# Changes to a minibinder against endoribonuclease YbeY

The target was endoribonuclease YbeY from the Parcubacteria group.

Target sequence: MTPAYVSFFRRRFPAGLRAQLPRMIQVIPVSSARSQVLNRVYRGRSKATNVLSFRYGKEYGEIIICPEVIRRETHNAGLDARFQTARMVLHGMIHLSGLHHEESQGADGRTLRLEARLLDAARHSQRPRHTRIATPTRA

Starting minibinder: MTEKEFWKIIFKAKKKLNKLLKKKGKDPLNSPLYYIYLIKEVGLTDKKVIKQFEKILKNMKHYH

Predicted starting complex, target first:
Amino acid sequence: MTPAYVSFFRRRFPAGLRAQLPRMIQVIPVSSARSQVLNRVYRGRSKATNVLSFRYGKEYGEIIICPEVIRRETHNAGLDARFQTARMVLHGMIHLSGLHHEESQGADGRTLRLEARLLDAARHSQRPRHTRIATPTRA
Amino acid sequence: MTEKEFWKIIFKAKKKLNKLLKKKGKDPLNSPLYYIYLIKEVGLTDKKVIKQFEKILKNMKHYH
């Protein structure tokens, strides 16, 4: 669930980056039409996109996702739609933290390693698909 | 006013605006980037709050 991913990733960010995140981050799903307008206005692109992030200040940031684009891309790649949404949320959070990590060389590599590590943490923390009310499915 | 108090006011106004849009069969406006111009329709008329909102939107940063 998208709000749970923000909490999950925030507590796992390195302390310096975590301190730079907005105090509140909302994940906002939008239609393809809305995504397209935003992508055109802010990036000069003609198509809807899977994620855009906006930082309004210390207190508030947004991660705007387009479930239609994510679903389409995930279907075409044969991936788990839930995991792809988590990836988009993480991508947005890295951007919302990354304004203060402009270092010289290696910044891109460090970003990629952080992303991979946190996505891996999300995978390993998952349980078999059963409810929060612990009724073990199997086994 | 604190930034936290400001966003509380804005989110309350957004909720009212989106109820109005739903009644008209329109998609919600979930990003502040677009609903500032319509938010007065639901009672947010405090000029200082609106002016601060416009300043924040002018200065916000965006990423892909």

All structures and binding changes described here were predicted by computation, and none was measured.

## P to A at position 32, H to V at position 62

Swapping in A32 and V62 gave a stronger predicted binder than the starting design. In the binder's second helix, A32 kept proline's contact with target Y56 and added a backbone hydrogen bond to target E62, plausibly because alanine has the backbone NH that proline lacks. Binder S31 also bonded to that glutamate. On the binder's strand, V62 lay against target Y42 and F54, as histidine had. Both changes were carried forward, their separate contributions unknown.

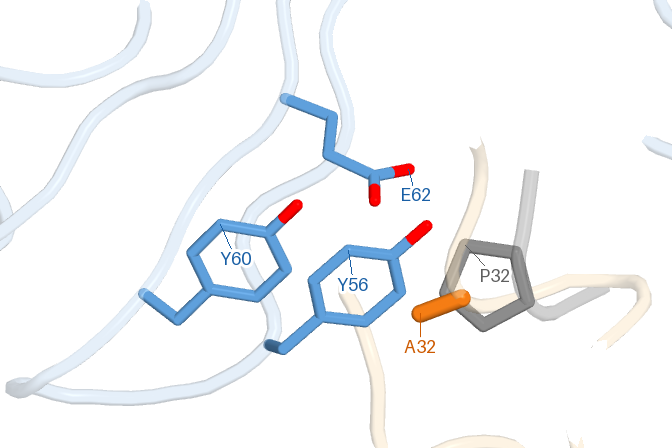
The change to A32 (old side chain gray, new orange), with target Y56, Y60 and E62 in blue. Each close-up shows one of several predicted models, with close polar atoms joined by dashes; only those that persist from model to model count as bonds in the text.

## M to W at position 60, K to N at position 61

The modeled complex suggested that W60 and N61 greatly loosened binding relative to the best design so far. Loop residue W60 still touched target Y42, F54 and Y56, and N61 kept the strand's backbone pairing with target R55. These contacts did not explain the loss.

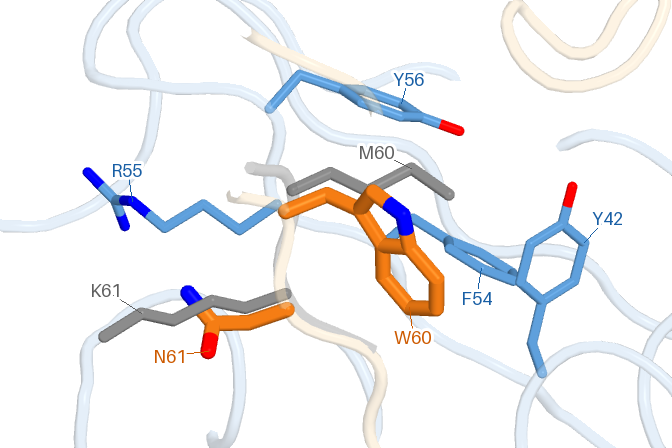
The changes to W60 and N61, with target Y42, F54, R55 and Y56.

## E to N at position 3, H to Q at position 64

With N3 and Q64 in place, the binder was predicted to underperform the best design so far. In the first helix, E3 had hydrogen-bonded to the backbone of target K58 and E59, whereas the shorter, neutral N3 only rested against E59. Terminal Q64 kept histidine's hydrogen bonds and added one to target R43, making position 3 the likelier cause.

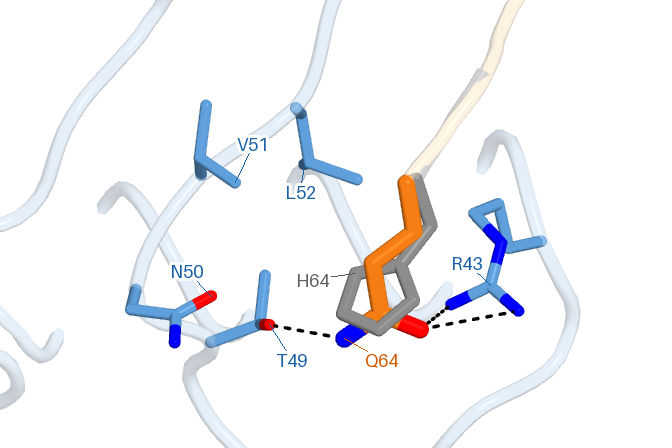
The change to Q64, with target R43, T49 and L52.

## E to H at position 3, K to Y at position 14

Following the changes to H3 and Y14, the target was expected to be bound far less well than by the best design so far. H3 lost glutamate's bonds to the target backbone and only grazed target E59. Farther along the helix, Y14 traded lysine's hydrogen bond with target Q26 for one with target E62.

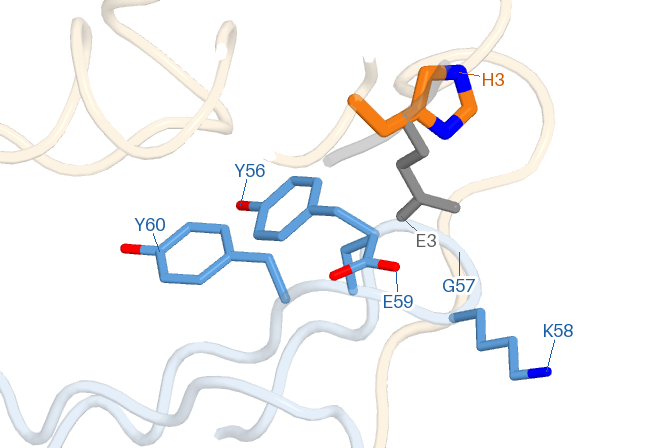
The change to H3, with target G57, K58 and E59.

## F to L at position 11, N to Y at position 30

The candidate with L11 and Y30 showed much poorer predicted binding than the best design so far. First-helix L11 still met target M24 and Y60, and loop residue Y30 still met target I28. The unchanged partners left the drop unexplained, although leucine may have filled its site less fully than phenylalanine.

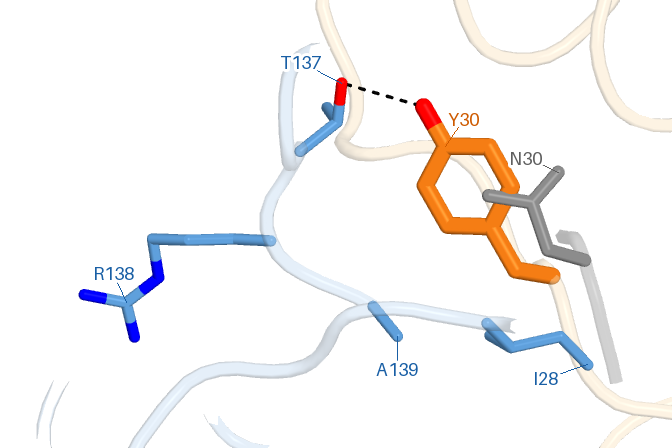
The change to Y30, with target I28 and T137 through A139.

## F to L at position 11, A to S at position 32

Swapping in L11 and S32 left a weaker predicted binder than the best design so far. L11 again kept phenylalanine's partners. S32 added a side-chain hydrogen bond to target E62 but gave up alanine's contact with target Y56, while binder K14 formed a salt bridge with target E62. The polar gains apparently did not make up for poorer packing.

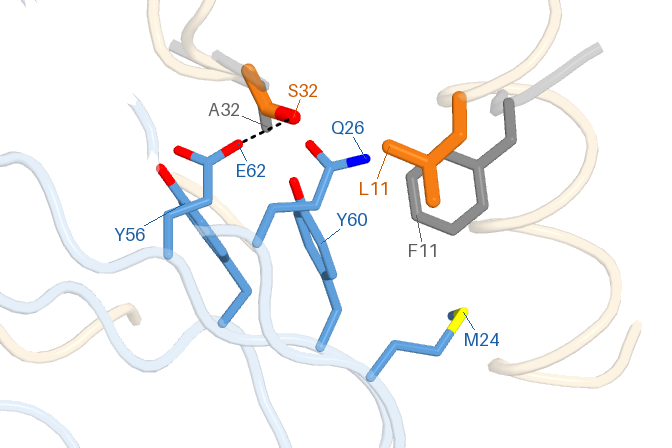
The changes to L11 and S32, with target M24, Y56, Y60 and E62.

## E to V at position 3, N to I at position 30

Modeling suggested that V3 and I30 loosened binding compared with the best design so far. V3 touched target E59, but its nonpolar side chain could not replace glutamate's hydrogen bonds to that loop, a likely cost. I30 lay against target I28, as asparagine had.

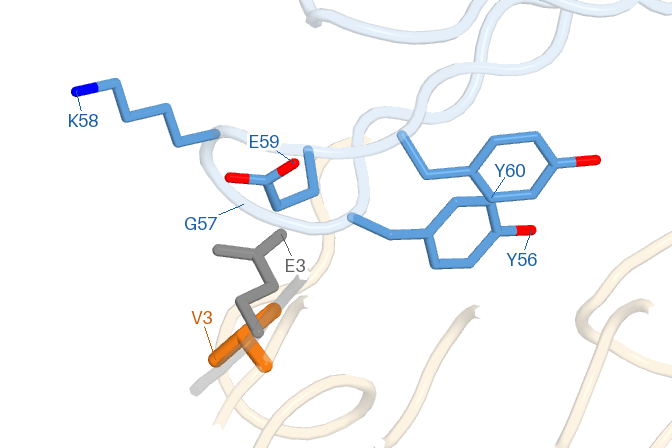
The change to V3, with target G57, K58 and E59.

## W to Y at position 7, L to P at position 57

With Y7 and P57 in place, the modeled binder fell far behind the best design so far. First-helix Y7 kept tryptophan's contacts with target Y56 and Y60 and added target M24. P57 lost leucine's hold on target Y56, and the binder shifted on the target. Proline may also have disrupted the third helix.

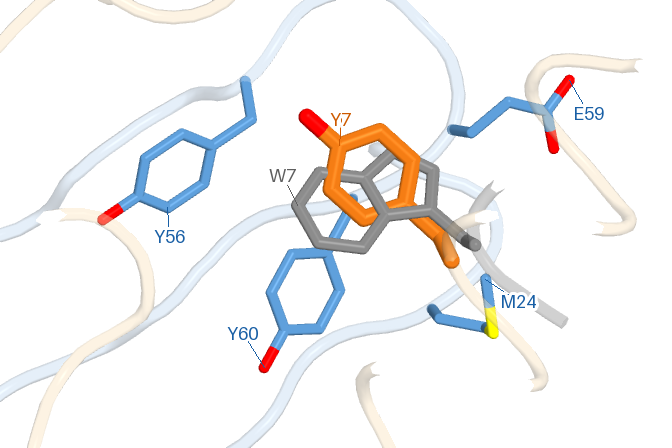
The change to Y7, with target M24, Y56 and Y60.

## D to E at position 27, Y to E at position 34

After the changes to E27 and E34, the target was predicted to be bound better than by the best design so far. Loop position 27 made no lasting target contact before or after. In the second helix, E34 replaced tyrosine's hydrogen bond to target R34 with a salt bridge, so charge pairing was the likelier source of the gain. Both changes were kept.

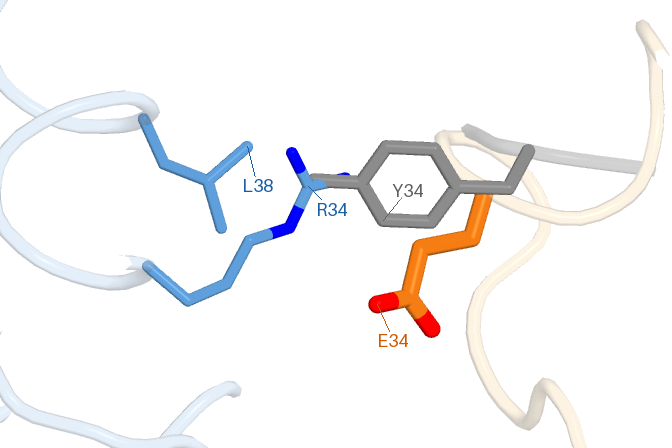
The change to E34, with target R34 and L38.

## L to N at position 29, L to P at position 33

The candidate with N29 and P33 showed about the same predicted binding as the best design so far. Loop position 29, previously without a stable partner, gained a backbone hydrogen bond to target R34. Second-helix P33 kept leucine's contacts with target Y42, F54 and Y56. Binder E27 gained a salt bridge to target R34, while binder S31 lost its bond to target E62. Gains and losses may have canceled, and neither change was kept.

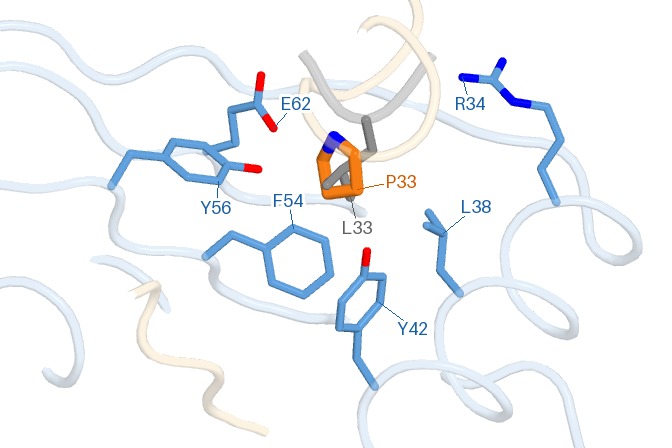
The change to P33, with target Y42, F54 and Y56.

## F to N at position 11, V to I at position 49

Swapping in N11 and I49 produced a much weaker predicted binder than the best design so far. F11 had nestled against target M24 and Y60, but the small, polar N11 only brushed M24. Third-helix position 49 had no consistent target contact in either form, pointing to lost hydrophobic packing at position 11.

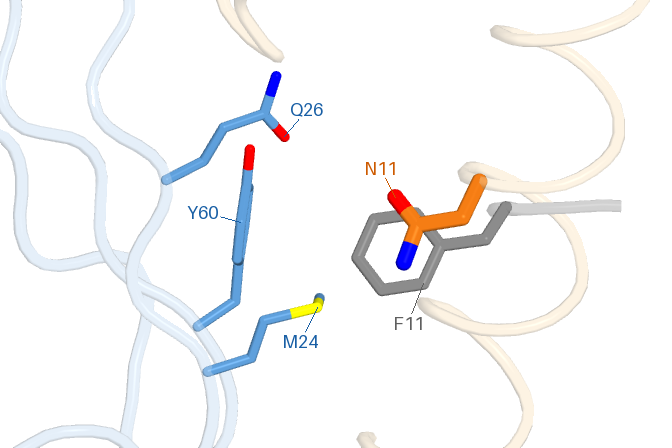
The change to N11, with target M24, Q26 and Y60.

## F to N at position 11, L to P at position 33

The modeled complex indicated that N11 and P33 sharply loosened binding versus the best design so far. N11 lost both of phenylalanine's partners, and the binder moved, breaking the bond from its E3 to target K58. P33 exchanged target Y56 for L38. Since proline had been tolerated here earlier, N11 seemed the likelier liability.

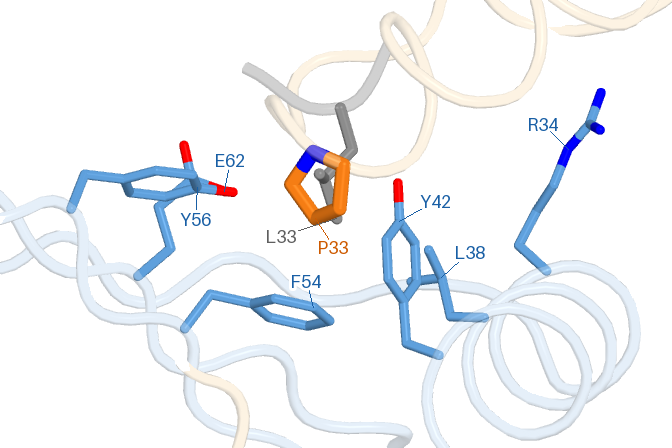
The change to P33, with target L38, Y42 and F54.

## S to K at position 31, V to Y at position 62

With K31 and Y62 in place, the binder was predicted to fall well short of the best design so far. Loop residue K31 lost serine's hydrogen bond and scarcely reached target R34 and E62, perhaps being too long for the site. Y62 kept valine's contacts with target Y42 and F54 and bonded to the Y42 backbone, but lost target R43.

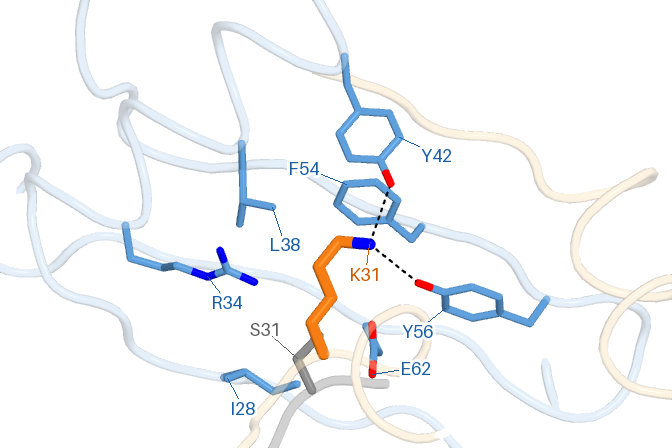
The change to K31, with target I28, R34 and E62.

## W to T at position 7, K to R at position 61

Following the changes to T7 and R61, the target was expected to be held far more weakly than by the best design so far. The binder could not be placed reliably, so its new contacts were unknown. W7 had covered target Y56 and Y60, while K61 had paired with target R55 through backbone atoms that arginine shares. Losing the large ring was therefore the more plausible cause.

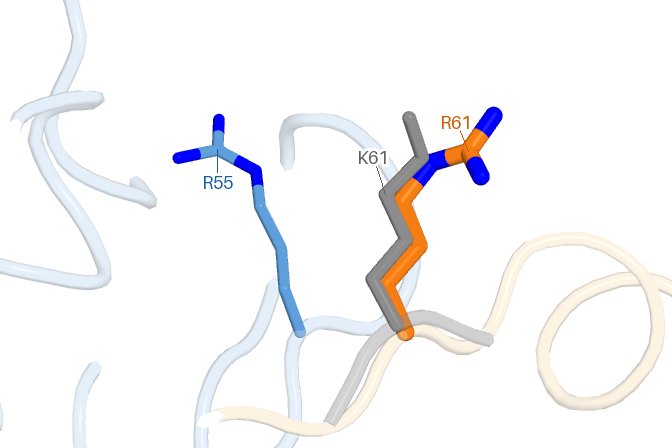
The change to R61, with target R55.

## L to P at position 33, M to A at position 60

The candidate with P33 and A60 showed better predicted binding than the best design so far. P33 sat against target L38, Y42 and F54, leaving Y56, while A60 withdrew from Y42 and F54 and kept Y56. Binder P28 gained a backbone bond to target R34, and binder S31 exchanged its bond to target E62 for contacts with target I28 and I64.

Proline often suits a helix's first turn, and the smaller alanine may have let it settle onto the aromatic patch. Neither change was tested alone, and both were carried forward.

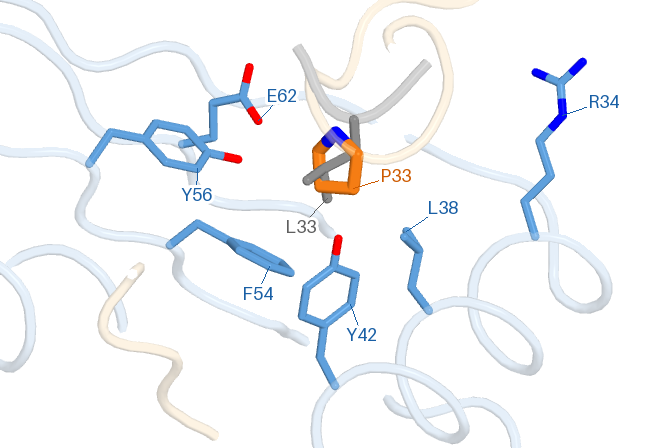
The change to P33, with target L38, Y42, F54 and Y56.

## F to N at position 11, N to L at position 30

Swapping in N11 and L30 gave a far weaker predicted binder than the best design so far. L30 made fuller contact with target I28 than asparagine had, but N11 lost target M24 and Y60. The missing phenyl ring probably outweighed any gain in the loop.

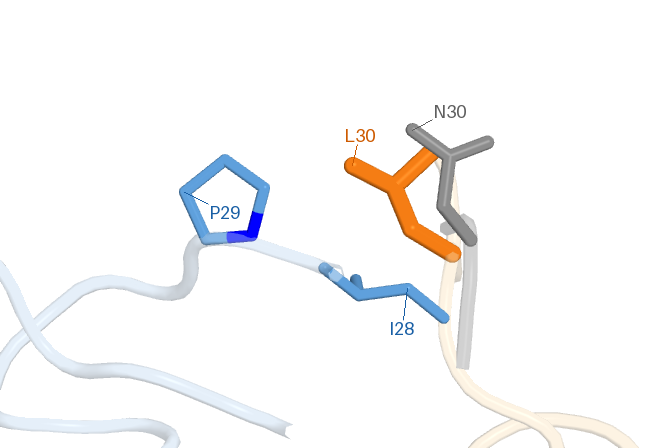
The change to L30, with target I28 and P29.

## F to N at position 11, L to N at position 29

Modeling suggested that N11 and N29 greatly weakened binding relative to the best design so far. N29 made a backbone bond to target R34, which leucine had only grazed, and binder E27 formed a salt bridge with that arginine. N11 merely skimmed target M24 and Q26. The added polar contacts apparently could not replace phenylalanine's packing.

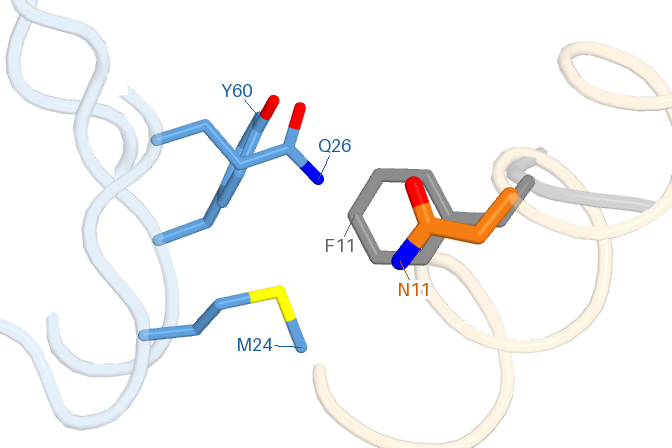
The change to N11, with target M24, Q26 and Y60.

## L to W at position 29, P to F at position 33

With W29 and F33 in place, the modeled binder trailed the best design so far by a wide margin. W29 leaned more fully on target R34, and F33 traded target L38 for Y56. Binder P28 lost its bond to target R34, and binder S31 lost target I64, suggesting that the bulkier residues disturbed the loop's fit.

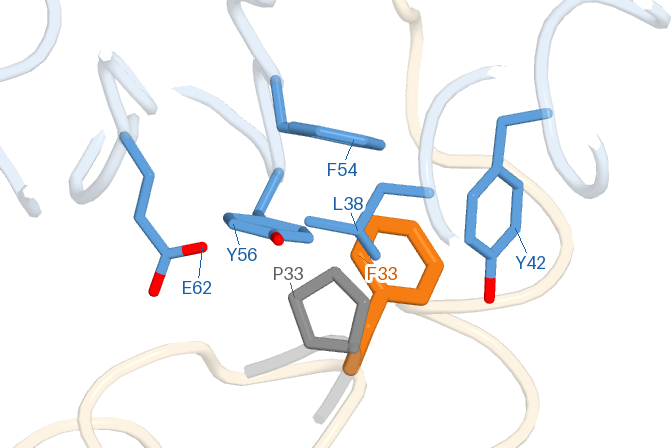
The change to F33, with target L38, Y42, F54 and Y56.

## N to I at position 30, A to R at position 32

After the changes to I30 and R32, the target was predicted to be bound much worse than by the best design so far. I30 replaced asparagine's faint contacts with packing against target R34, L38 and I64. R32 reached target Y42 but lost alanine's contact with target Y56 and its backbone bond to target E62. Arginine was probably too large for alanine's place.

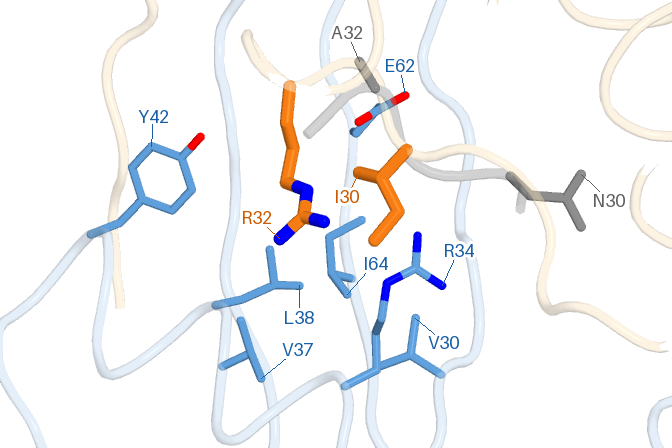
The changes to I30 and R32, with target R34, L38, Y42, E62 and I64.

## The final design

The best design overall was the candidate that added P33 and A60 to the earlier A32, V62, E27 and E34. It was predicted to bind far better than the starting design, with a confidently modeled interface.

Final sequence: MTEKEFWKIIFKAKKKLNKLLKKKGKEPLNSAPEYIYLIKEVGLTDKKVIKQFEKILKNAKVYH

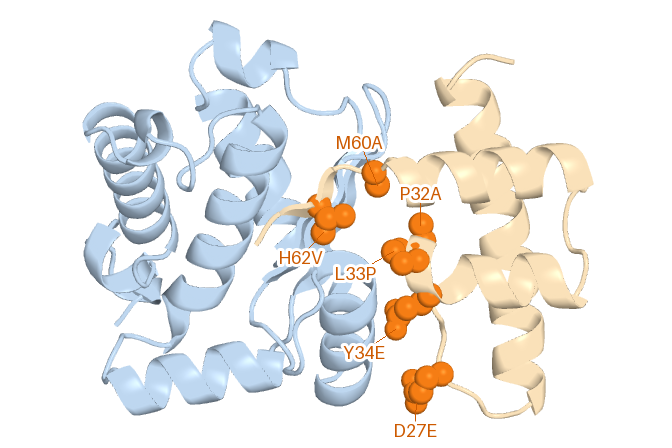
The final complex, with the target pale blue, the binder pale orange and side chains that differ from the start as orange spheres.

## What the predictions favored

On the binder's first helix, the predictions favored E3 for hydrogen bonds to the backbone of target K58 and E59, and the large aromatics W7 and F11 against target M24, Y56 and Y60.

Around the start of the second helix, they favored compact residues: S31 against target I28 and I64, A32 with its backbone bonded to target E62, and P33 on target L38, Y42 and F54 when paired with a small binder A60. Acidic E34 suited target R34.

Binder I56, L57 and A60 gathered around target Y56. The backbones of binder K61 and Y63 paired with target R55 and S53, compact V62 met target Y42 and F54, and H64 hydrogen-bonded to target T49, H91 and H95.

Because changes came in pairs, the warnings were less certain for any one position. The predictions disfavored candidates that replaced binder E3, shrank W7 or F11, put proline at position 57, or placed bulky side chains at positions 31 to 33, 60 or 62. Extra polar contacts elsewhere never rescued a candidate that had lost F11.